Researcher: The target is a DUF2808 domain-containing protein from Chroococcidiopsis.

Target sequence: MKVSKRLGLGLTLLASLGVLGAPSVQAVKLRDGTIQFVQPPQLVKARVTDISPGVSASYYFTIHLPQAAGEPLQKITLTQQLGKENLAFNLKGIRAETKTEPELTLGEIANDRQQKTISIGFNPPVPPGQTVTIRLRSVKNPSFGGVYLFKVAAFPPGEKVRSQYLGLGRFQFTSPGGTF

Starting minibinder: SKYAFNEERSERIDRIFIRAMEKVGARDATRDAYERYNRAQVRQEQARTEEAQKTAYRAVIANGRELVRLLRQEAEEKGVSGLGLDELEDDFSD

A model of the two together, with the target as the first chain:
Amino acid sequence: MKVSKRLGLGLTLLASLGVLGAPSVQAVKLRDGTIQFVQPPQLVKARVTDISPGVSASYYFTIHLPQAAGEPLQKITLTQQLGKENLAFNLKGIRAETKTEPELTLGEIANDRQQKTISIGFNPPVPPGQTVTIRLRSVKNPSFGGVYLFKVAAFPPGEKVRSQYLGLGRFQFTSPGGTF
Amino acid sequence: SKYAFNEERSERIDRIFIRAMEKVGARDATRDAYERYNRAQVRQEQARTEEAQKTAYRAVIANGRELVRLLRQEAEEKGVSGLGLDELEDDFSD
């Protein structure tokens, strides 16, 4: 199911091969006005501070927006793809930082429980060349252990944007019944 | 183009793989194969030329086939059935 109708990912129609006629413009703006990153952000790492069941822990996602991104970073989404329980996060405890900004101003934060997606906006959008670390705090870690995978996507600003899939954050939690 | 990333197809295939891995209790080698498949999909989505799309598409197919193989192997070793992987046969056959 598509989260946004304005995302042209995989469904973008190239009605013309205008790319051939505009060599200096490399997919910064699609023919239908859709905005996308020139050079995509990168998911640098994902980690959790405690893999014990039932405890509250901090989850860190580090995303590098390259200098040549061509667009600032407006929003990140985190979607739980795998795991025996749906993880819940304290939305009021979400924070983000860069090397020079210990606390970024966040924009809209939303939790779509049906799609298991948390959206975290930045206000203002983060300029190219920055590395952003987002911290979330779980309400509690899952009681059922095993592998939990989160799909990470990045969005530039605009009314019609193409999201960029950045890969998976992976967390493995201790199984019940183990000594630790 | 058939070489381009398709979100609906990717989501369907991901659901099948994820359910299969949960059902078999996927070991590290199988989970690592899923992550390789996923990285190939990331490259496919990021590709900006037809040549890059073709290369990434072939990598998606190759890694998808390997993941199916590892899931079937693990299922047989563990006596698990009903992974639903037959639904993917056309998706990785070109």

Modeller: All structures and outcomes here are computed from models of the interface, not measured.

Researcher: Binder Gln46, in helix 2, rests against target Pro40. Would you classify Q46W as likely affinity-enhancing, affinity-reducing or neutral?

Modeller: Affinity-reducing, by prediction. The variant has no reliable bound pose, so its contacts are unknown. Tryptophan may be too bulky for the space beside the proline.

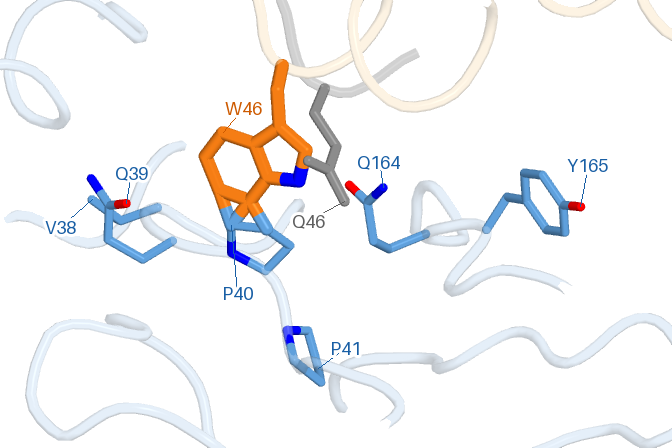
Q46W, with the old side chain gray, the new one orange and target residues blue, including Pro40, Gln164 and Tyr165. Only one of the repeated predictions is pictured each time, with dashes for its possible hydrogen bonds; only those that persist from model to model count as bonds in the text.

Researcher: Binder Arg48, in a loop, hydrogen-bonds to the backbone of target Phe37 and lies near the like-charged target Arg162. Is R48L worth synthesizing?

Modeller: No, it is predicted to bind worse, and its placement is uncertain. Leucine removes the possible repulsion, but its side chain cannot donate a hydrogen bond, which may matter more.

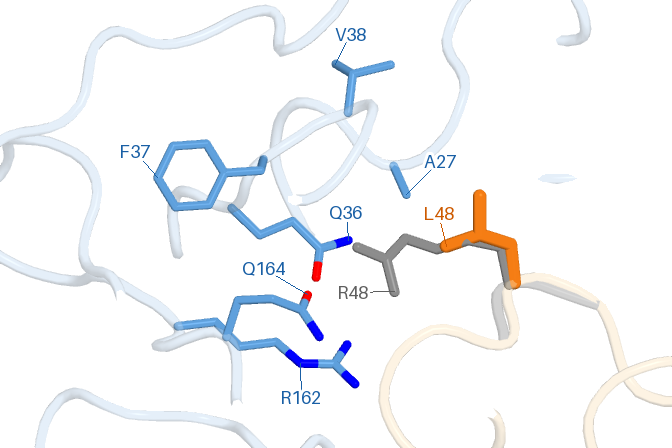
R48L laid onto the parent's pose, near target Phe37 and Arg162.

Researcher: Binder Glu45, in helix 2, touches target Gln164 and Tyr165, with backbone-mediated hydrogen bonds to target Arg162 and Tyr165. Is predicted binding preserved in E45L?

Modeller: No, it's reduced in the model, and no convincing complex emerges. A nonpolar side chain probably leaves the backbone groups of this target strand without a partner.

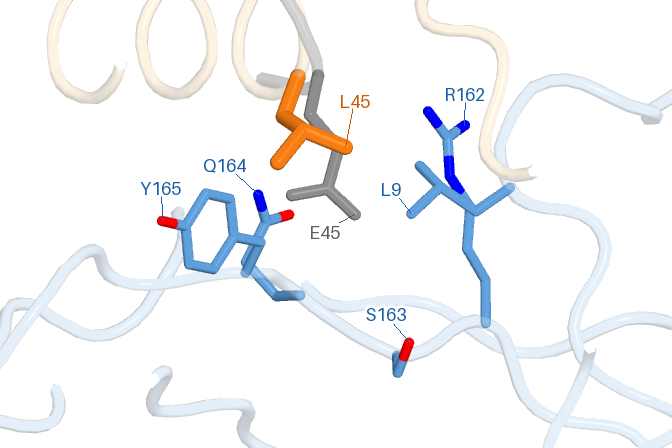
E45L laid onto the parent's pose, near target Arg162, Gln164 and Tyr165.

Researcher: I'm thinking about N38Y. Binder Asn38, in helix 2, hydrogen-bonds to target Tyr165 and sits against it and target Leu168. Worth it?

Modeller: Probably not; binding is predicted to fall. The new contacts can't be assigned, but a large ring in place of compact asparagine could crowd the helix against the target.

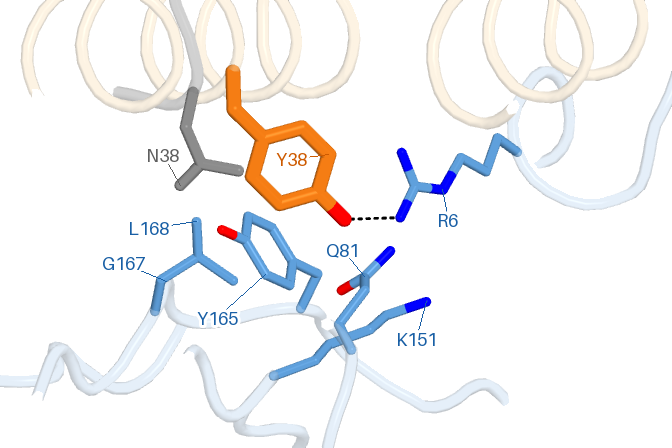
N38Y near target Tyr165, Gly167 and Leu168.

Researcher: Binder Tyr34, also in helix 2, lies against target Leu149 and Leu168. How would you classify Y34I?

Modeller: As affinity-reducing in the prediction, with no dependable pose. Isoleucine is hydrophobic, but its shorter, branched shape may not cover those leucines as a flat ring does.

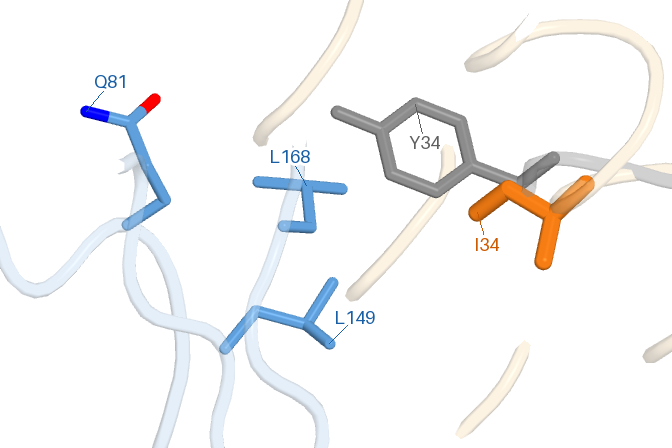
Y34I near target Gln81, Leu149 and Leu168.

Researcher: Back at binder Gln46, which touches target Pro40, is Q46F worth making?

Modeller: No, it is expected to bind worse. As with tryptophan, the bound arrangement is unresolved, suggesting that large aromatics fit poorly here.

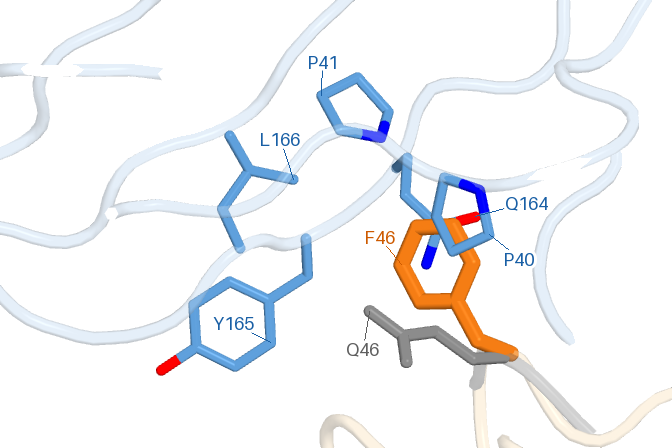
Q46F laid onto the parent's pose, near target Pro40 and Gln164.

Researcher: R48H replaces the binder arginine that bonds to target Phe37's backbone. Is modelled binding preserved?

Modeller: No, it is predicted to drop, and the pose is unreliable. Histidine can donate a hydrogen bond, but it may be too short to reach.

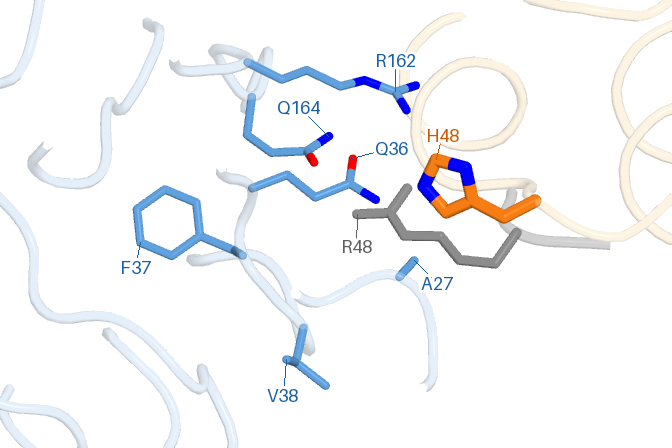
R48H laid onto the parent's pose, near target Phe37 and Arg162.

Researcher: What about R48K, at that same backbone contact? Worth it?

Modeller: Probably not; a loss of binding is predicted, again without a trustworthy pose. Lysine keeps the charge, so the substitutions here together suggest that arginine's reach and flat, hydrogen-donating guanidinium group matter.

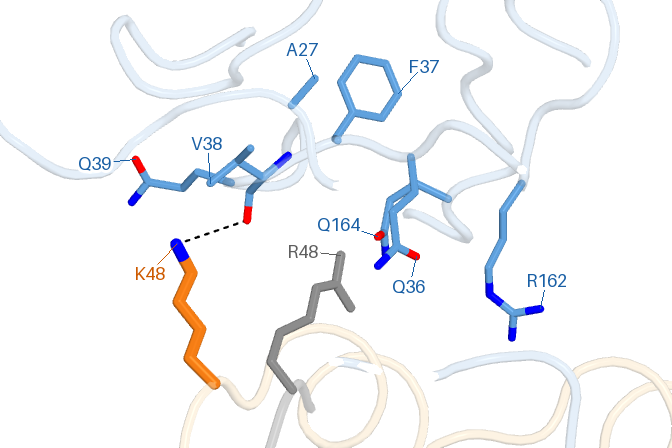
R48K near target Gln36, Phe37 and Arg162.

Researcher: Binder Arg31, in helix 2, leans on target Val147. Which class does R31I fall into?

Modeller: Affinity-enhancing, by a large predicted margin, and it becomes the parent sequence. Ile31 touches target Leu82 as well as Val147. Binder Asp28 and Tyr34 gain hydrogen bonds to target Gln172 and Gln81, respectively, and binder Glu35 now meets target Leu149. A branched hydrocarbon probably suits this nonpolar patch better than a charged chain and helps seat the helix.

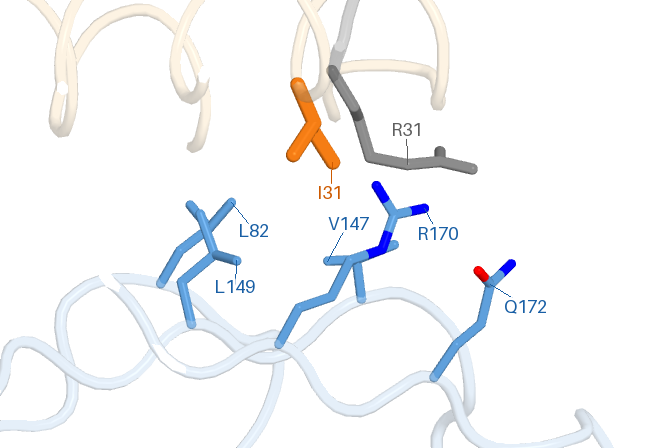
R31I near target Leu82, Val147 and Leu149.

Researcher: Binder Gln53, in helix 3, has no consistent contact with the target. Is Q53R worth synthesizing?

Modeller: Probably not; predicted binding looks unchanged. Arginine finds no lasting partner either, which likely explains it. Gln53 stays.

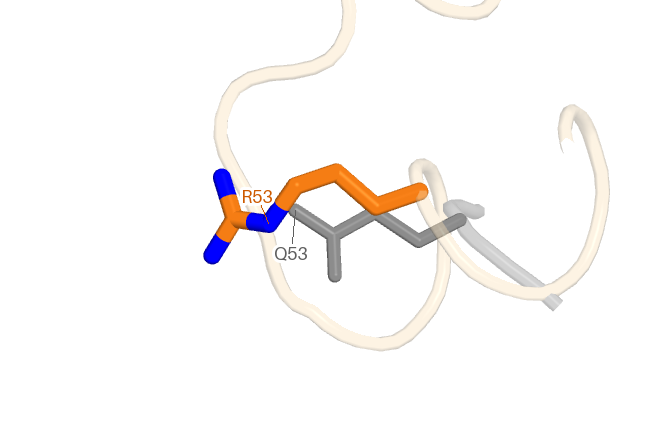
Q53R, with no target residue close enough to draw.

Researcher: Binder Ile31 touches target Leu82 and Val147. Does predicted binding hold in I31A?

Modeller: No, it's greatly reduced in the model. Ala31 reaches only Val147, and binder Glu35 loses target Leu149. Binder Met21 and Glu22 pick up target Leu82, and binder Gln46 picks up target Gln164, apparently without compensating. Position 31 seems to need nonpolar bulk that a methyl group cannot supply.

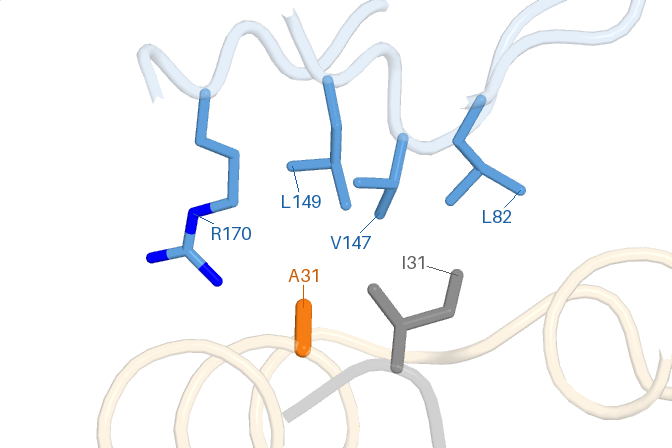
I31A near target Leu82, Val147 and Leu149.

Researcher: I'm considering D14M in helix 1. In the parent sequence, binder Asp14 hydrogen-bonds to target Gln81. Worth it?

Modeller: Probably, yes. A gain in binding is predicted, and D14M joins the parent sequence. Met14 only grazes target Gln81, Lys151 and Tyr165, so its contacts don't explain the gain.

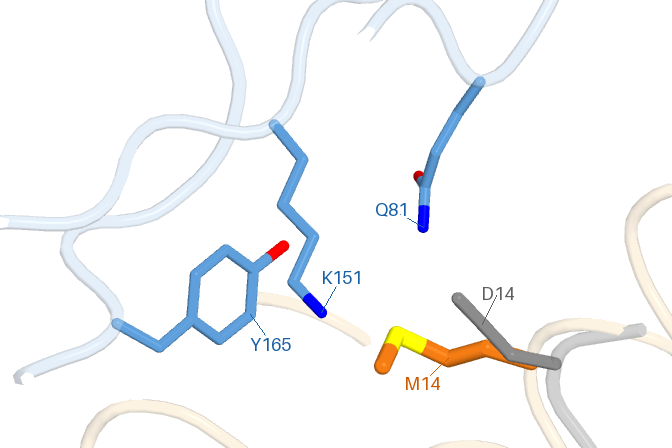
D14M near target Gln81, Lys151 and Tyr165.

Researcher: Binder Arg27 sits in a loop with no persistent target contact. How does R27M classify?

Modeller: Neutral, by prediction, so it isn't kept. Methionine doesn't engage the target steadily either. Farther along, binder Glu45 gains contact with target Gln164, to no evident benefit.

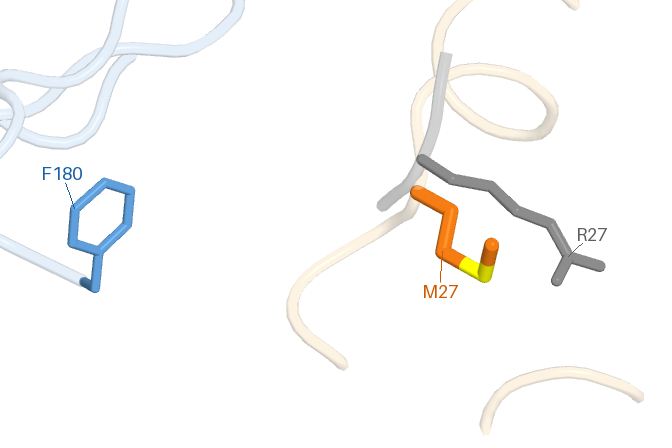
R27M near target Phe180.

Researcher: In the parent sequence, binder Glu45 now just rests against target Tyr165. Is E45Q worth making?

Modeller: Yes, likely worth it: predicted binding improves, and the substitution is carried forward. Gln45 hydrogen-bonds to the backbone of target Ser163 and Tyr165, and both bonds to and lies against target Gln164. An amide can donate and accept hydrogen bonds, which probably suits this strand better than glutamate's side chain, which only accepts, or leucine's, which does neither.

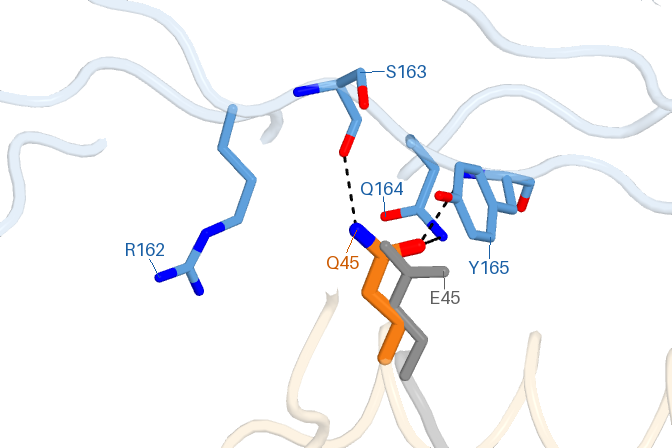
E45Q near target Ser163, Gln164 and Tyr165.

Researcher: Binder Tyr34 now hydrogen-bonds to target Gln81 while covering target Leu149 and Leu168. Is predicted binding preserved in Y34F?

Modeller: No, it's computed to be weaker. Phe34 still touches the leucines but loses the bond to Gln81, suggesting that the hydroxyl contributes in its own right.

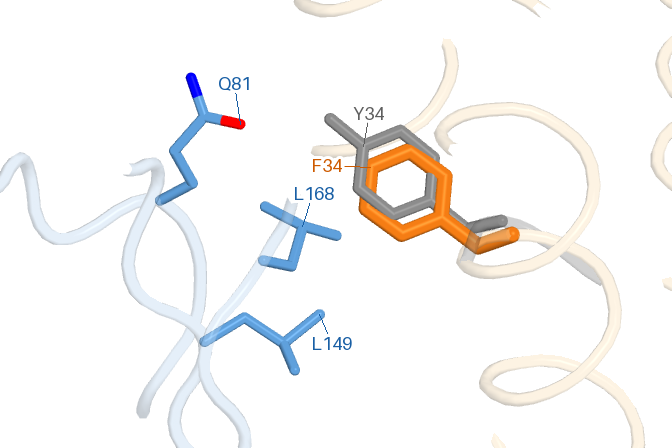
Y34F near target Gln81, Leu149 and Leu168.

Researcher: And Y34Q, replacing that same tyrosine against target Gln81 and the leucines? Worth it?

Modeller: Probably not; binding is predicted to fall sharply, with no credible pose. Glutamine offers a polar tip without the ring. Taken with isoleucine and phenylalanine, this suggests the site needs both.

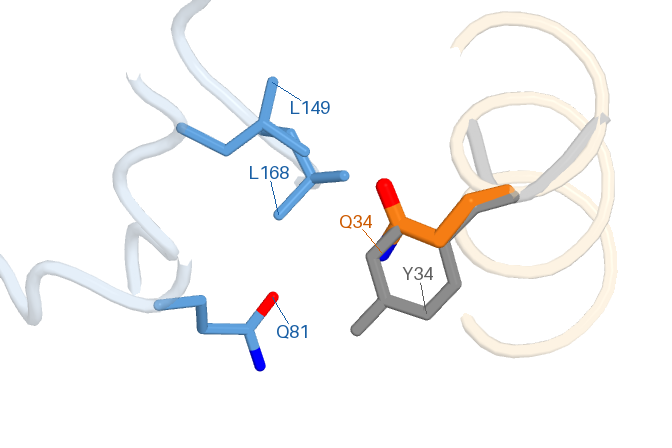
Y34Q laid onto the parent's pose, near target Gln81, Leu149 and Leu168.

Researcher: Binder Asp28, in helix 2, forms a salt bridge with target Arg170. How would you classify D28Q?

Modeller: Neutral in the prediction, so Asp28 stays. Gln28 hydrogen-bonds to the same arginine, which may make up for the lost charge pairing.

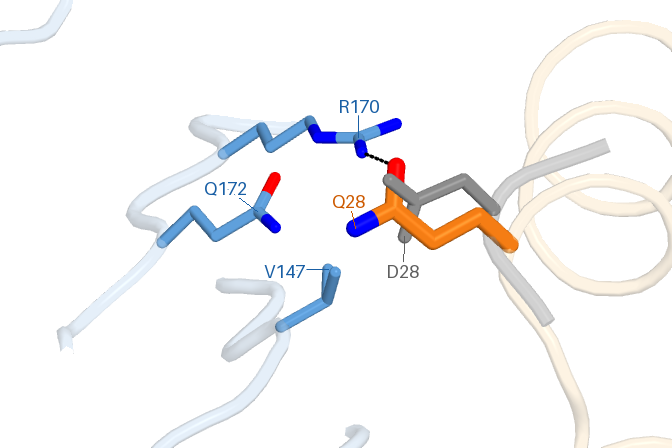
D28Q near target Val147, Arg170 and Gln172.

Researcher: Binder Gln46 still sits against target Pro40. Is Q46N worth synthesizing?

Modeller: Probably not; computed binding looks unchanged, and Gln46 is retained. Asn46 keeps the proline contact and hydrogen-bonds to target Gln164. Binder Glu7 also bonds to target Ser163, and binder Gln45 settles against target Tyr165. A smaller amide seems to fit, though the added contacts bring no clear advantage.

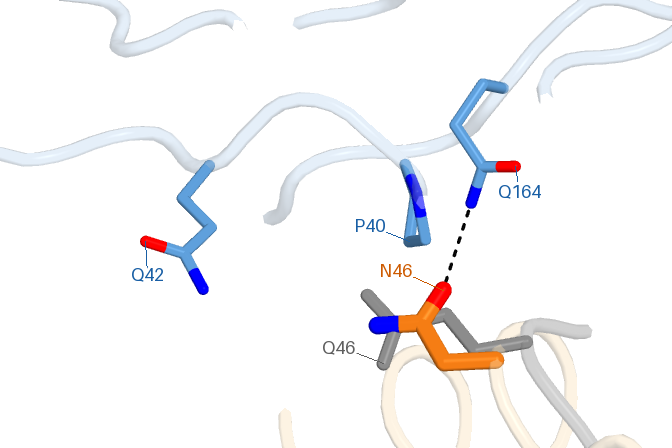
Q46N near target Pro40, Gln42 and Gln164.

Researcher: Which variant ranks best overall?

Modeller: D14M+R31I+E45Q, which is predicted to bind far better than the starting design and has a confidently modelled interface.

Its sequence: SKYAFNEERSERIMRIFIRAMEKVGARDATIDAYERYNRAQVRQQQARTEEAQKTAYRAVIANGRELVRLLRQEAEEKGVSGLGLDELEDDFSD

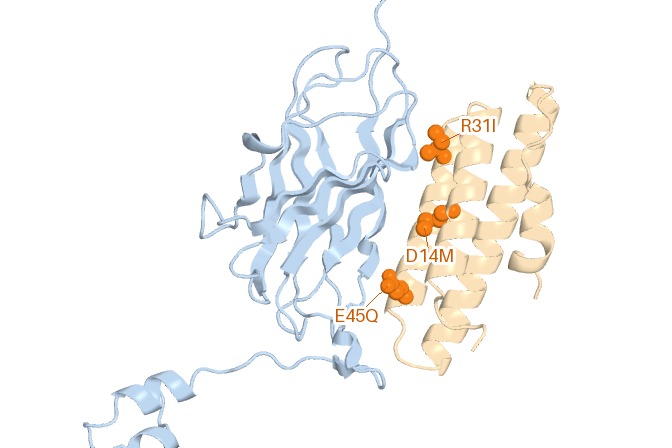
The whole final complex, with the target pale blue, the binder pale orange and the side chains of D14M+R31I+E45Q as orange spheres.

Researcher: What does this target want from a binder?

Modeller: The predictions favor helix 2 lying across the target's strands, with side chains matched to each patch. Binder position 31 does best with a substantial nonpolar residue, isoleucine, against target Leu82 and Val147. Position 34 favors tyrosine, with its ring on target Leu149 and Leu168 and its hydroxyl at target Gln81. Where the target offers backbone, the predictions favor hydrogen-bonding partners: binder Gln45 for target Ser163 and Tyr165, and binder Arg48 for target Phe37. Methionine is preferred over aspartate at binder position 14, for unclear reasons.

In the best model, binder Asp28, Asp32 and Glu35 also pair with target Arg170, and binder Glu11 with target Lys151, while binder Val42 rests on target Tyr165 and Leu166. Of these, only Asp28 is varied here, and it tolerates glutamine.

The predictions argue against large aromatics at binder positions 38 and 46, where amides fit, against arginine or alanine at 31 and leucine at 45, and against even conservative replacements of Tyr34 or Arg48. The substitutions at 27 and 53, which lack steady target contact, offer no expected gain.